# Substitutions in a minibinder against a Patescibacteria response regulatory domain-containing protein

Target sequence: MSLSKFIKHFRKILVVEDDAVLRSALADKFREKGYVVLEASAAQGVLTIVASEKPNALVLDLILPMEDGISLLEELRNSGYTMPVVILSNLLGSEDLRADATRLDSEFYNKSSTSLDEVVSAIEKRL

Starting binder sequence: MSEEDRRLRRQVREIVREQRRRLRHGSPAARASIRAIIRDFLEDVKDDPELADVYRLVAALLA

Folding the sequences together gives this model.
């Protein structure tokens, strides 16, 4: 295993998802691959986690308590964070939503049609 | 040594610090996964003199 591949196994992933079952399942899938996984169940506090822990990528639900995920992502990009973001949401992608995701340098995946392995692969392609 | 080599070594030091915490406080599944990845890496690089410093840093996690 090369040094670069070794380092890849320990990159930090932040999963922002309010559904505890899905959040835990995503986290377990990434941890099985050797990633360090940080978890958040709401938008509140995510900027603090990103500033202190500097995750290499995010998996982000758009439907979160108190604040929508597009607003959170916009805040992250406006603060200068450029790490890959994969959006995983039950919202059907409208043209406006897909345009927002593209403008904010992210990829959109629908929860009902995307497996956990596909989410991991989407993140790995962007790292 | 190249700038990339220096950058990768800084990342290894950060990984070692963080994985030490996870090996002390993590779930059994997380600890087993971390150890398996470390052992696989150490086996692959054990005879590479250019990575002897990296080997020593990473091997300390299994102590």
């Amino acid at each position: 295993m090369s040094l670069s591949k070794f380092i890849k196994h320990f990159r930090k992933i932040l999963v922002v998802e309010d559904d505890a079952v899905l959040r835990s399942a995503l986290a377990d899938k990434f941890r099985e691959k050797g990633y360090v996984v940080l978890e958040a169940s709401a938008a509140q506090g995510v900027l603090t986690i990103v500033a202190s822990e500097k995750p290499n990528a995010l998996v982000l639900d758009l439907i979160l308590p108190m604040e929508d995920g597009i607003s959170l992502l916009e805040e992250l990009r406006n603060s200068g964070y450029t790490m890959p973001v994969v959006i995983l949401s039950n919202l059907l992608g409208s043209e406006d939503l897909r345009a927002d995701a593209t403008r904010l340098d992210s990829e959109f995946y629908n929860k009902s049609s995307t497996s956990l392995d596909e989410v991991v692969s989407a993140i790995e392609k962007r790292l | 040594m190249s700038e990339e080599d220096r950058r990768l070594r800084r990342q290894v030091r950060e990984i070692v610090r963080e994985q030490r915490r996870r090996l002390r406080h993590g779930s059994p599944a997380a600890r087993a996964s971390i150890r398996a990845i470390i052992r696989d890496f150490l086996e692959d690089v054990k005879d590479d003199p250019e990575l002897a410093d990296v080997y020593r840093l990473v091997a300390a996690l299994l102590a």

All structures and binding changes described here are computed predictions, not measurements.

## Helix 1 and the binder's ends

Round 1 tests E3P+Q19L in helix 1, where E3 has no persistent contact and Q19 rests against target F10. Predicted binding is stronger than for the starting design, and this variant becomes the parent sequence. L19 keeps the F10 contact, and leucine plausibly suits an aromatic ring better than a polar amide does. The binder also shifts, pairing E14 with target R11 and bringing I37 and F41 against target M1 and S2, respectively. P3 makes no contact, but the two effects cannot be separated.

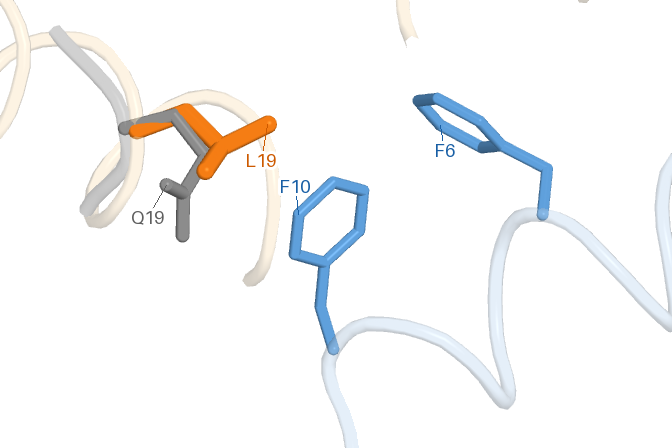
Q19L near target F6 and F10, with the old binder overlaid on the new pose, the old side chain gray, the new one orange and target residues blue. Each close-up shows one of several predicted models, with close polar atoms joined by dashes; only those that persist from model to model count as bonds in the text.

Round 2 makes A63Q at the C-terminus, which does not engage the target. Affinity is expected to stay about the same, and the parent sequence is retained. Q63 is likewise out of contact.

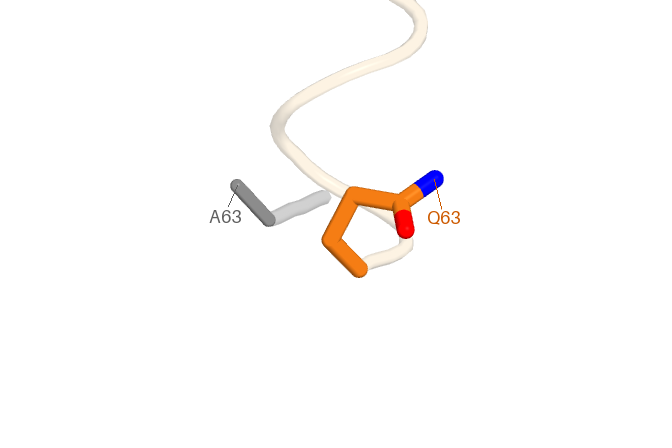
A63Q, with no target residue close enough to draw.

Round 3 combines L8F+R10L. L8 lies against target L3 and I7, while R10 hydrogen-bonds to the backbone of target L127. The pair is predicted to be strongly detrimental to binding and is dropped. No reliable placement emerges. Phenylalanine may be too bulky here, and leucine's side chain cannot donate the hydrogen bond.

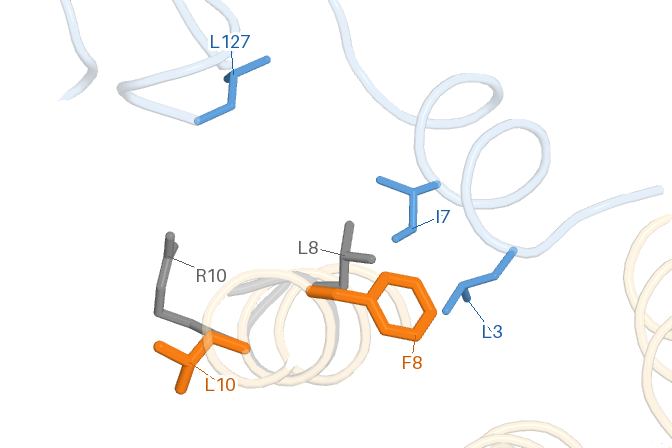
L8F+R10L overlaid on the earlier pose, near target L3, I7 and L127.

## Helix 2 and the following loop

Round 4 introduces I38L+F41N in helix 2. I38 grazes target F6, and F41 covers target M1, S2, L3 and F6. Carrying both, the binder is severely impaired in predicted binding, so neither is kept. Its position becomes uncertain, plausibly because a small polar asparagine cannot cover that largely hydrophobic patch, although I38L may contribute.

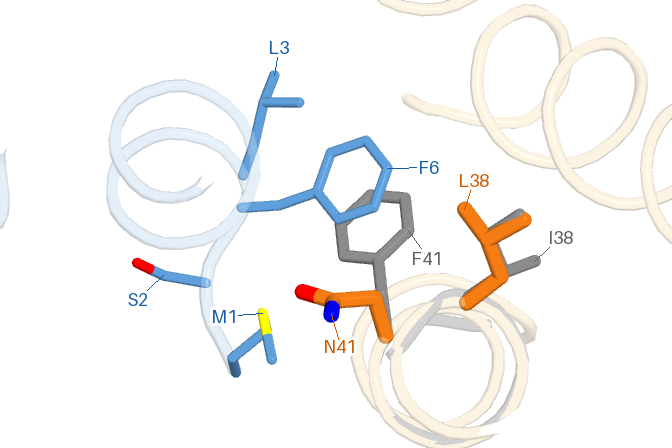
F41N+I38L overlaid on the earlier pose, near target M1, S2, L3 and F6.

Round 5 tests I38R+L51F, replacing light contacts with target F6 and, from the loop, target L3. Modelled binding seems weaker than for the parent sequence, which stands. The complex is again poorly defined. A charge beside F6 or extra bulk beside L3 could be responsible.

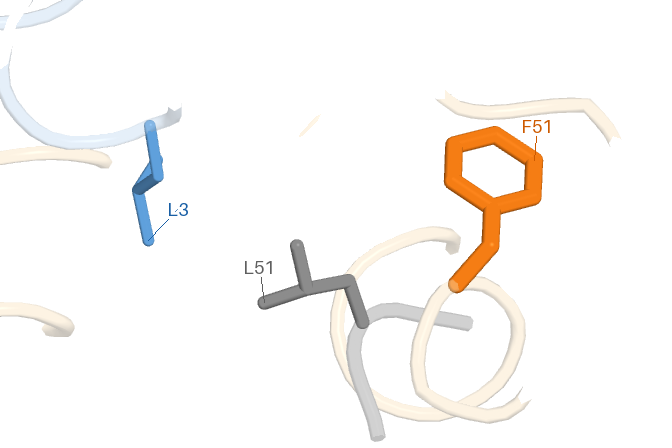
L51F overlaid on the earlier pose, near target L3.

## Contacts with the target's terminal regions

Round 6 makes I15K+R22M in helix 1. I15 sits against target I7, F10 and R11, while R22 is near the like-charged target K12. Predicted affinity falls sharply, and the pair is discarded. No binding mode is well supported. Placing lysine among hydrophobic residues and beside an arginine probably outweighs any relief of repulsion at position 22.

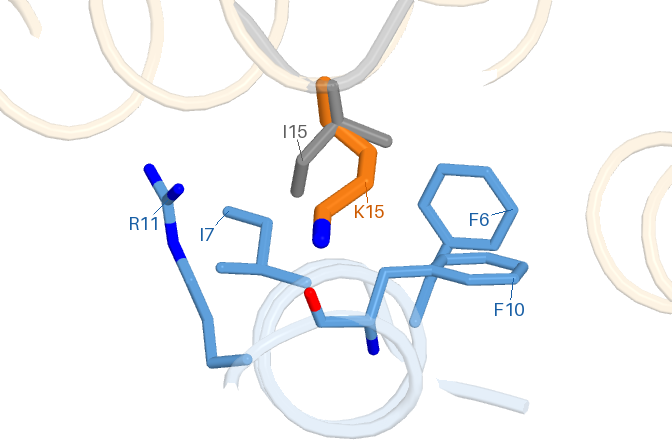
I15K overlaid on the earlier pose, near target F6, I7, F10 and R11.

Round 7 pairs R10L+D44R. R10 hydrogen-bonds to the backbone of target L127, and D44 to that of target M1, which it also lies against. In the prediction, the combination is detrimental to binding and is not adopted. Both positions disengage, removing a likely anchor at each end of the target chain, and V12 replaces L8 against target L3. This milder loss suggests that R10L alone does not explain round 3.

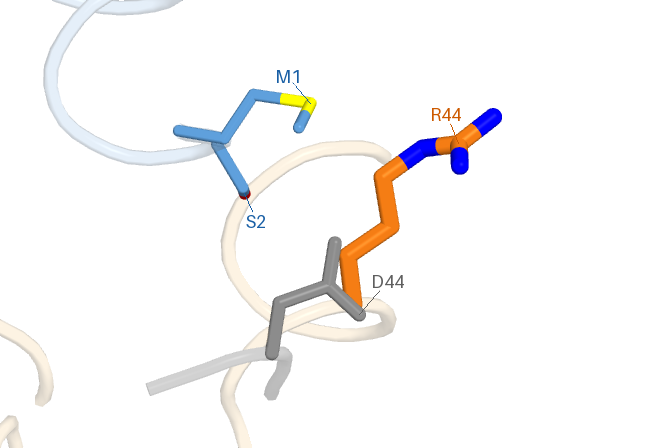
D44R near target M1 and S2.

Round 8 introduces R21E+D40E+A60P. Of the original residues, only D40, in helix 2, brushes the target, at M1. The binder is improved in computed binding and becomes the parent sequence. The longer E40 settles against M1, and E18 gains a salt bridge with target R11, while E21 and P60 make no lasting contact. Added negative charge may suit this basic region of the target, but no substitution is isolated.

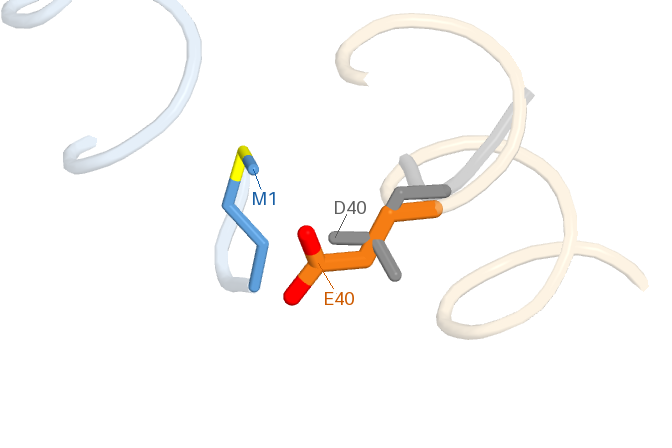
D40E near target M1.

Round 9 tests R7M in helix 1, where the arginine only skims target E124 and L127. Predicted binding is far weaker, and R7 stays. M7 makes no stable contact, R10 and Q11 lose target L127, I15 loses target R11, and R22 approaches the like-charged target K12. The positive charge may help hold helix 1 beside the target's acidic C-terminal end.

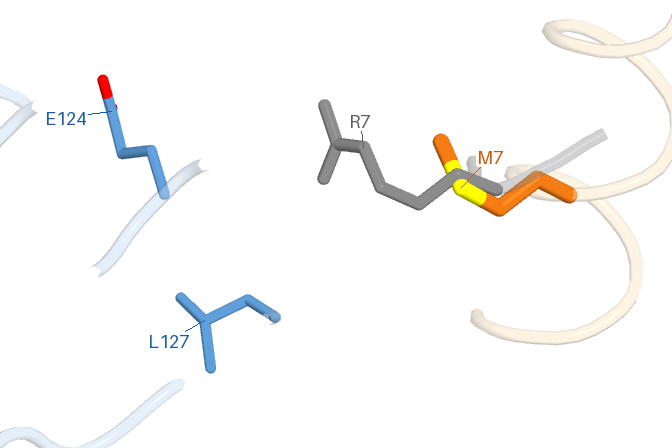
R7M near target E124 and L127.

## The surface around target L3, F6, I7 and F10

Round 10 combines I37Y+L51K. I37, in helix 2, contacts target M1, F6, H9 and F10, and L51 lightly meets target L3. Affinity is expected to drop steeply, so the parent sequence is unchanged. Y37 retains those partners, K51 lies against L3, and R22 reaches target L127. However, R10 and Q11 lose L127 and F41 loses target S2, suggesting a less favorable seating despite the new contacts.

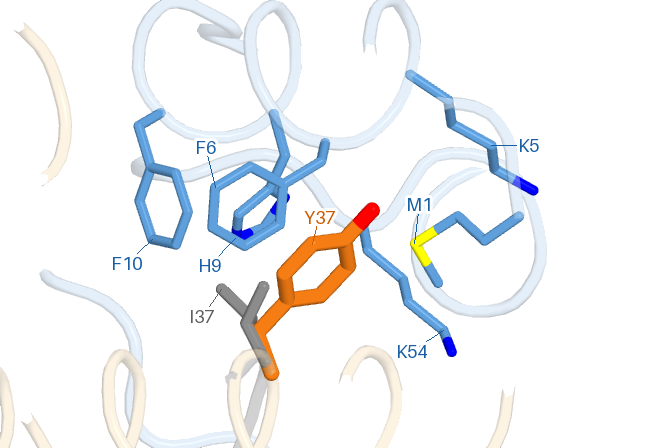
I37Y near target M1, F6, H9 and F10, with the old binder overlaid on the new pose.

Round 11 makes I37Y alone, at the same site. It is predicted to be highly detrimental to binding and is rejected. Y37 keeps target F6, H9 and F10 but leaves M1. The binder shifts, bringing V12 and I15 onto target F6 while losing the R10 and Q11 contacts with target L127 and the salt bridge from E14 to target R11. The large ring appears sufficient to displace helix 1.

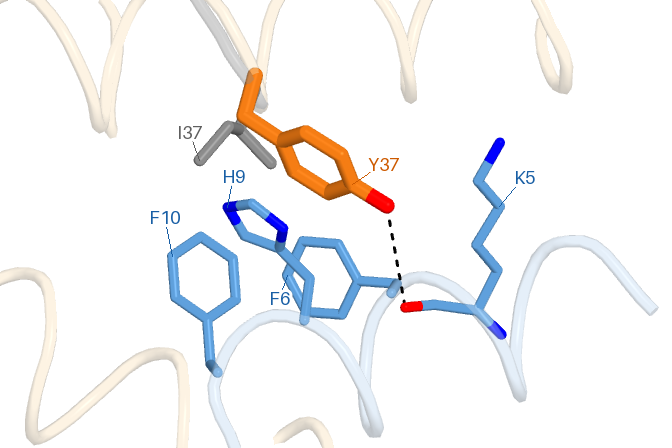
I37Y near target F6, H9 and F10, with the old binder overlaid on the new pose.

Round 12 introduces L8Q+D44E. L8 contacts target L3 and I7, and D44 hydrogen-bonds to the target M1 backbone. With these substitutions, modelled binding improves, giving a new parent sequence. Q8 keeps both partners, E44 trades the hydrogen bond for packing against M1, and L51 closes onto target L3. Flexible side chains may allow a closer fit, though either substitution could be responsible.

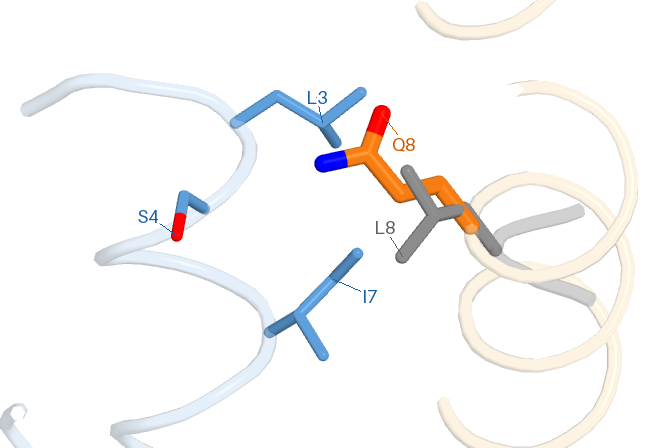
L8Q near target L3, S4 and I7.

Round 13 tests Q11L+I37F. Q11, in helix 1, touches target I7 and L127, while I37 spans target M1, F6, H9 and F10. Binding strength is predicted to be lower, and neither is carried forward. L11 loses L127 and F37 loses M1. The aromatic ring may fit poorly, as tyrosine seems to, but Q11L could share the cost.

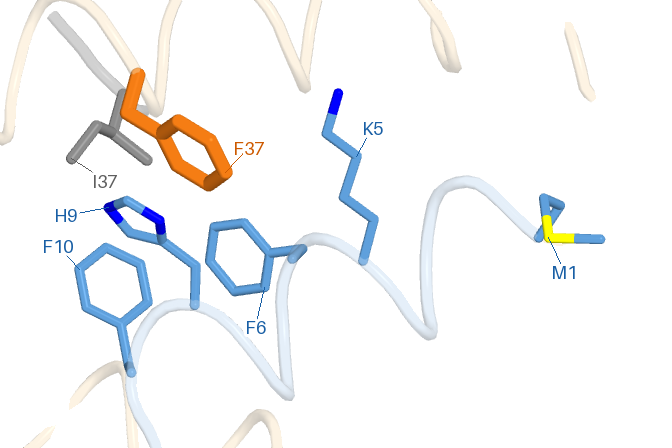
I37F near target M1, F6, H9 and F10.

Round 14 makes S33E at a helix 2 position without a persistent target contact. Affinity is expected to increase, and the variant becomes the parent sequence. E33 has no stable partner either, so contacts do not explain the gain. Longer-range attraction to basic target residues or greater helix stability is possible.

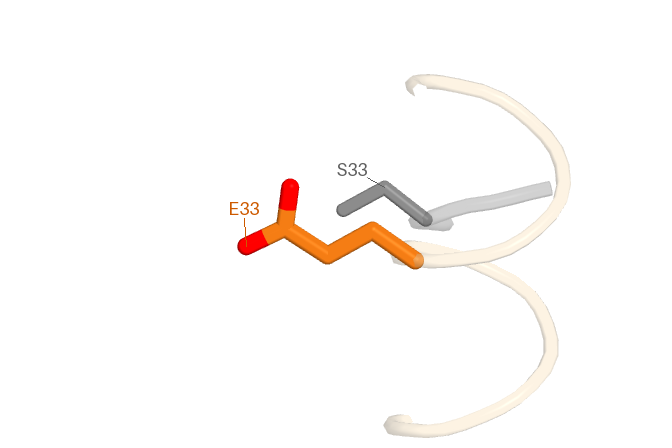
S33E, with no target residue close enough to draw.

Round 15 tests I15F, where isoleucine meets target I7, F10 and R11. Its computed effect on binding is strongly detrimental, and I15 is retained. F15 reaches target F6 but loses R11. R22 and I34 gain contacts with target F10, yet Q8 and V12 leave target I7 and R10 loses its hydrogen bond. The ring probably pushes helix 1 out of position.

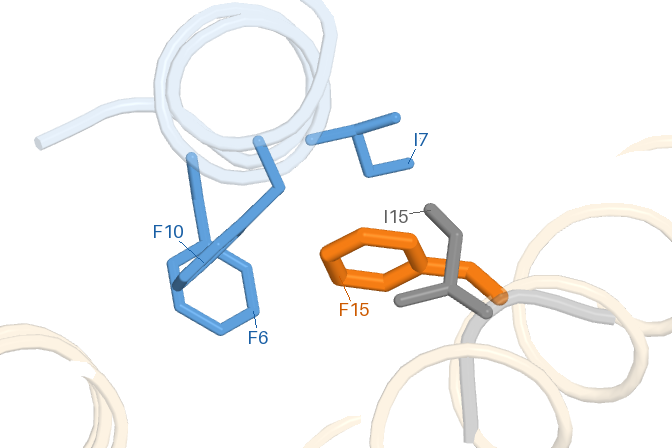
I15F near target F6, I7 and F10, with the old binder overlaid on the new pose.

Round 16 combines E18R+I37L. E18 forms a salt bridge with target R11, and I37 contacts target M1, F6, H9 and F10. The variant is greatly impaired in predicted binding and is set aside. R18 only grazes target N56, L37 keeps just H9 and F10, I15 loses R11, and the R10 hydrogen bond disappears. Both charge reversal and altered side-chain branching are plausible causes.

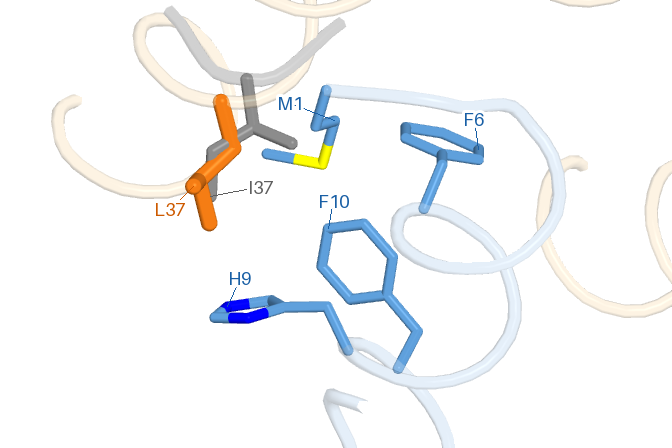
I37L near target M1, F6, H9 and F10.

Round 17 introduces Q8Y+R22M+E44F. Q8 lies against target L3 and I7, R22 brushes target F10, and E44 contacts target M1. Modelled binding is far weaker, and the parent sequence stands. The binder cannot be placed reliably. As in round 3, a ring at position 8 may crowd the interface, although the other substitutions are not excluded.

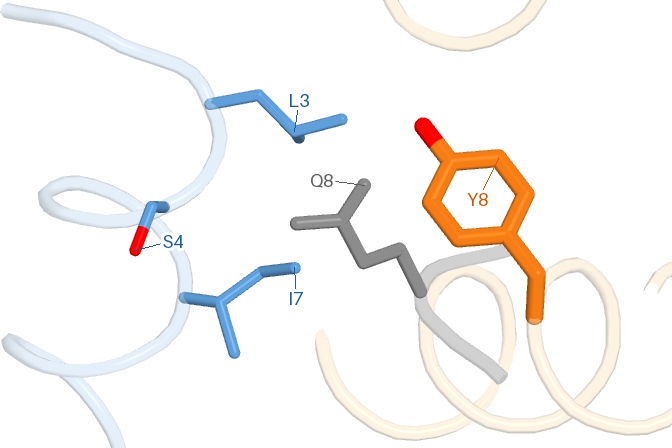
Q8Y overlaid on the earlier pose, near target L3, S4 and I7.

## What the predictions favor

The best design comes from round 14 and carries E3P+L8Q+Q19L+R21E+S33E+D40E+D44E+A60P. It has a confidently modelled interface and is predicted to bind far better than the starting design.

Final binder sequence: MSPEDRRQRRQVREIVRELRERLRHGSPAARAEIRAIIREFLEEVKDDPELADVYRLVAPLLA

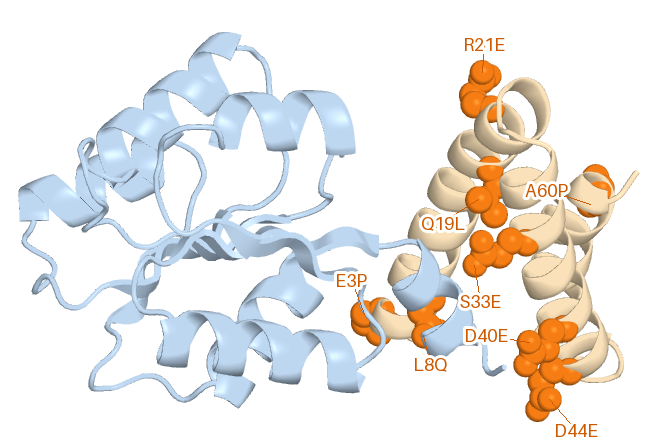
The final complex, with the target pale blue, the binder pale orange and side chains that differ from the start as orange spheres.

The predictions favor closely fitted hydrophobic coverage of target M1, L3, F6, I7 and F10. On the binder, this means isoleucine at 15 and 37, an aromatic F41, and aliphatic support from V12, L19, L51, V54 and V58. Glutamine suits positions 8 and 11 beside target I7.

Around this core, the models favor R7 and R10 toward the target's C-terminus, E18 opposite target R11, and an acidic residue at 44 beside target M1. Glutamates at 21, 33 and 40 also accompany gains, though only S33E is tested alone.

The clearest changes to avoid are phenylalanine at 15, tyrosine at 37 and methionine in place of R7, each predicted to be very costly by itself. Evidence from combined substitutions also argues against rings at 8, positive charge at 15, 18, 38 or 44, and a small polar residue at 41.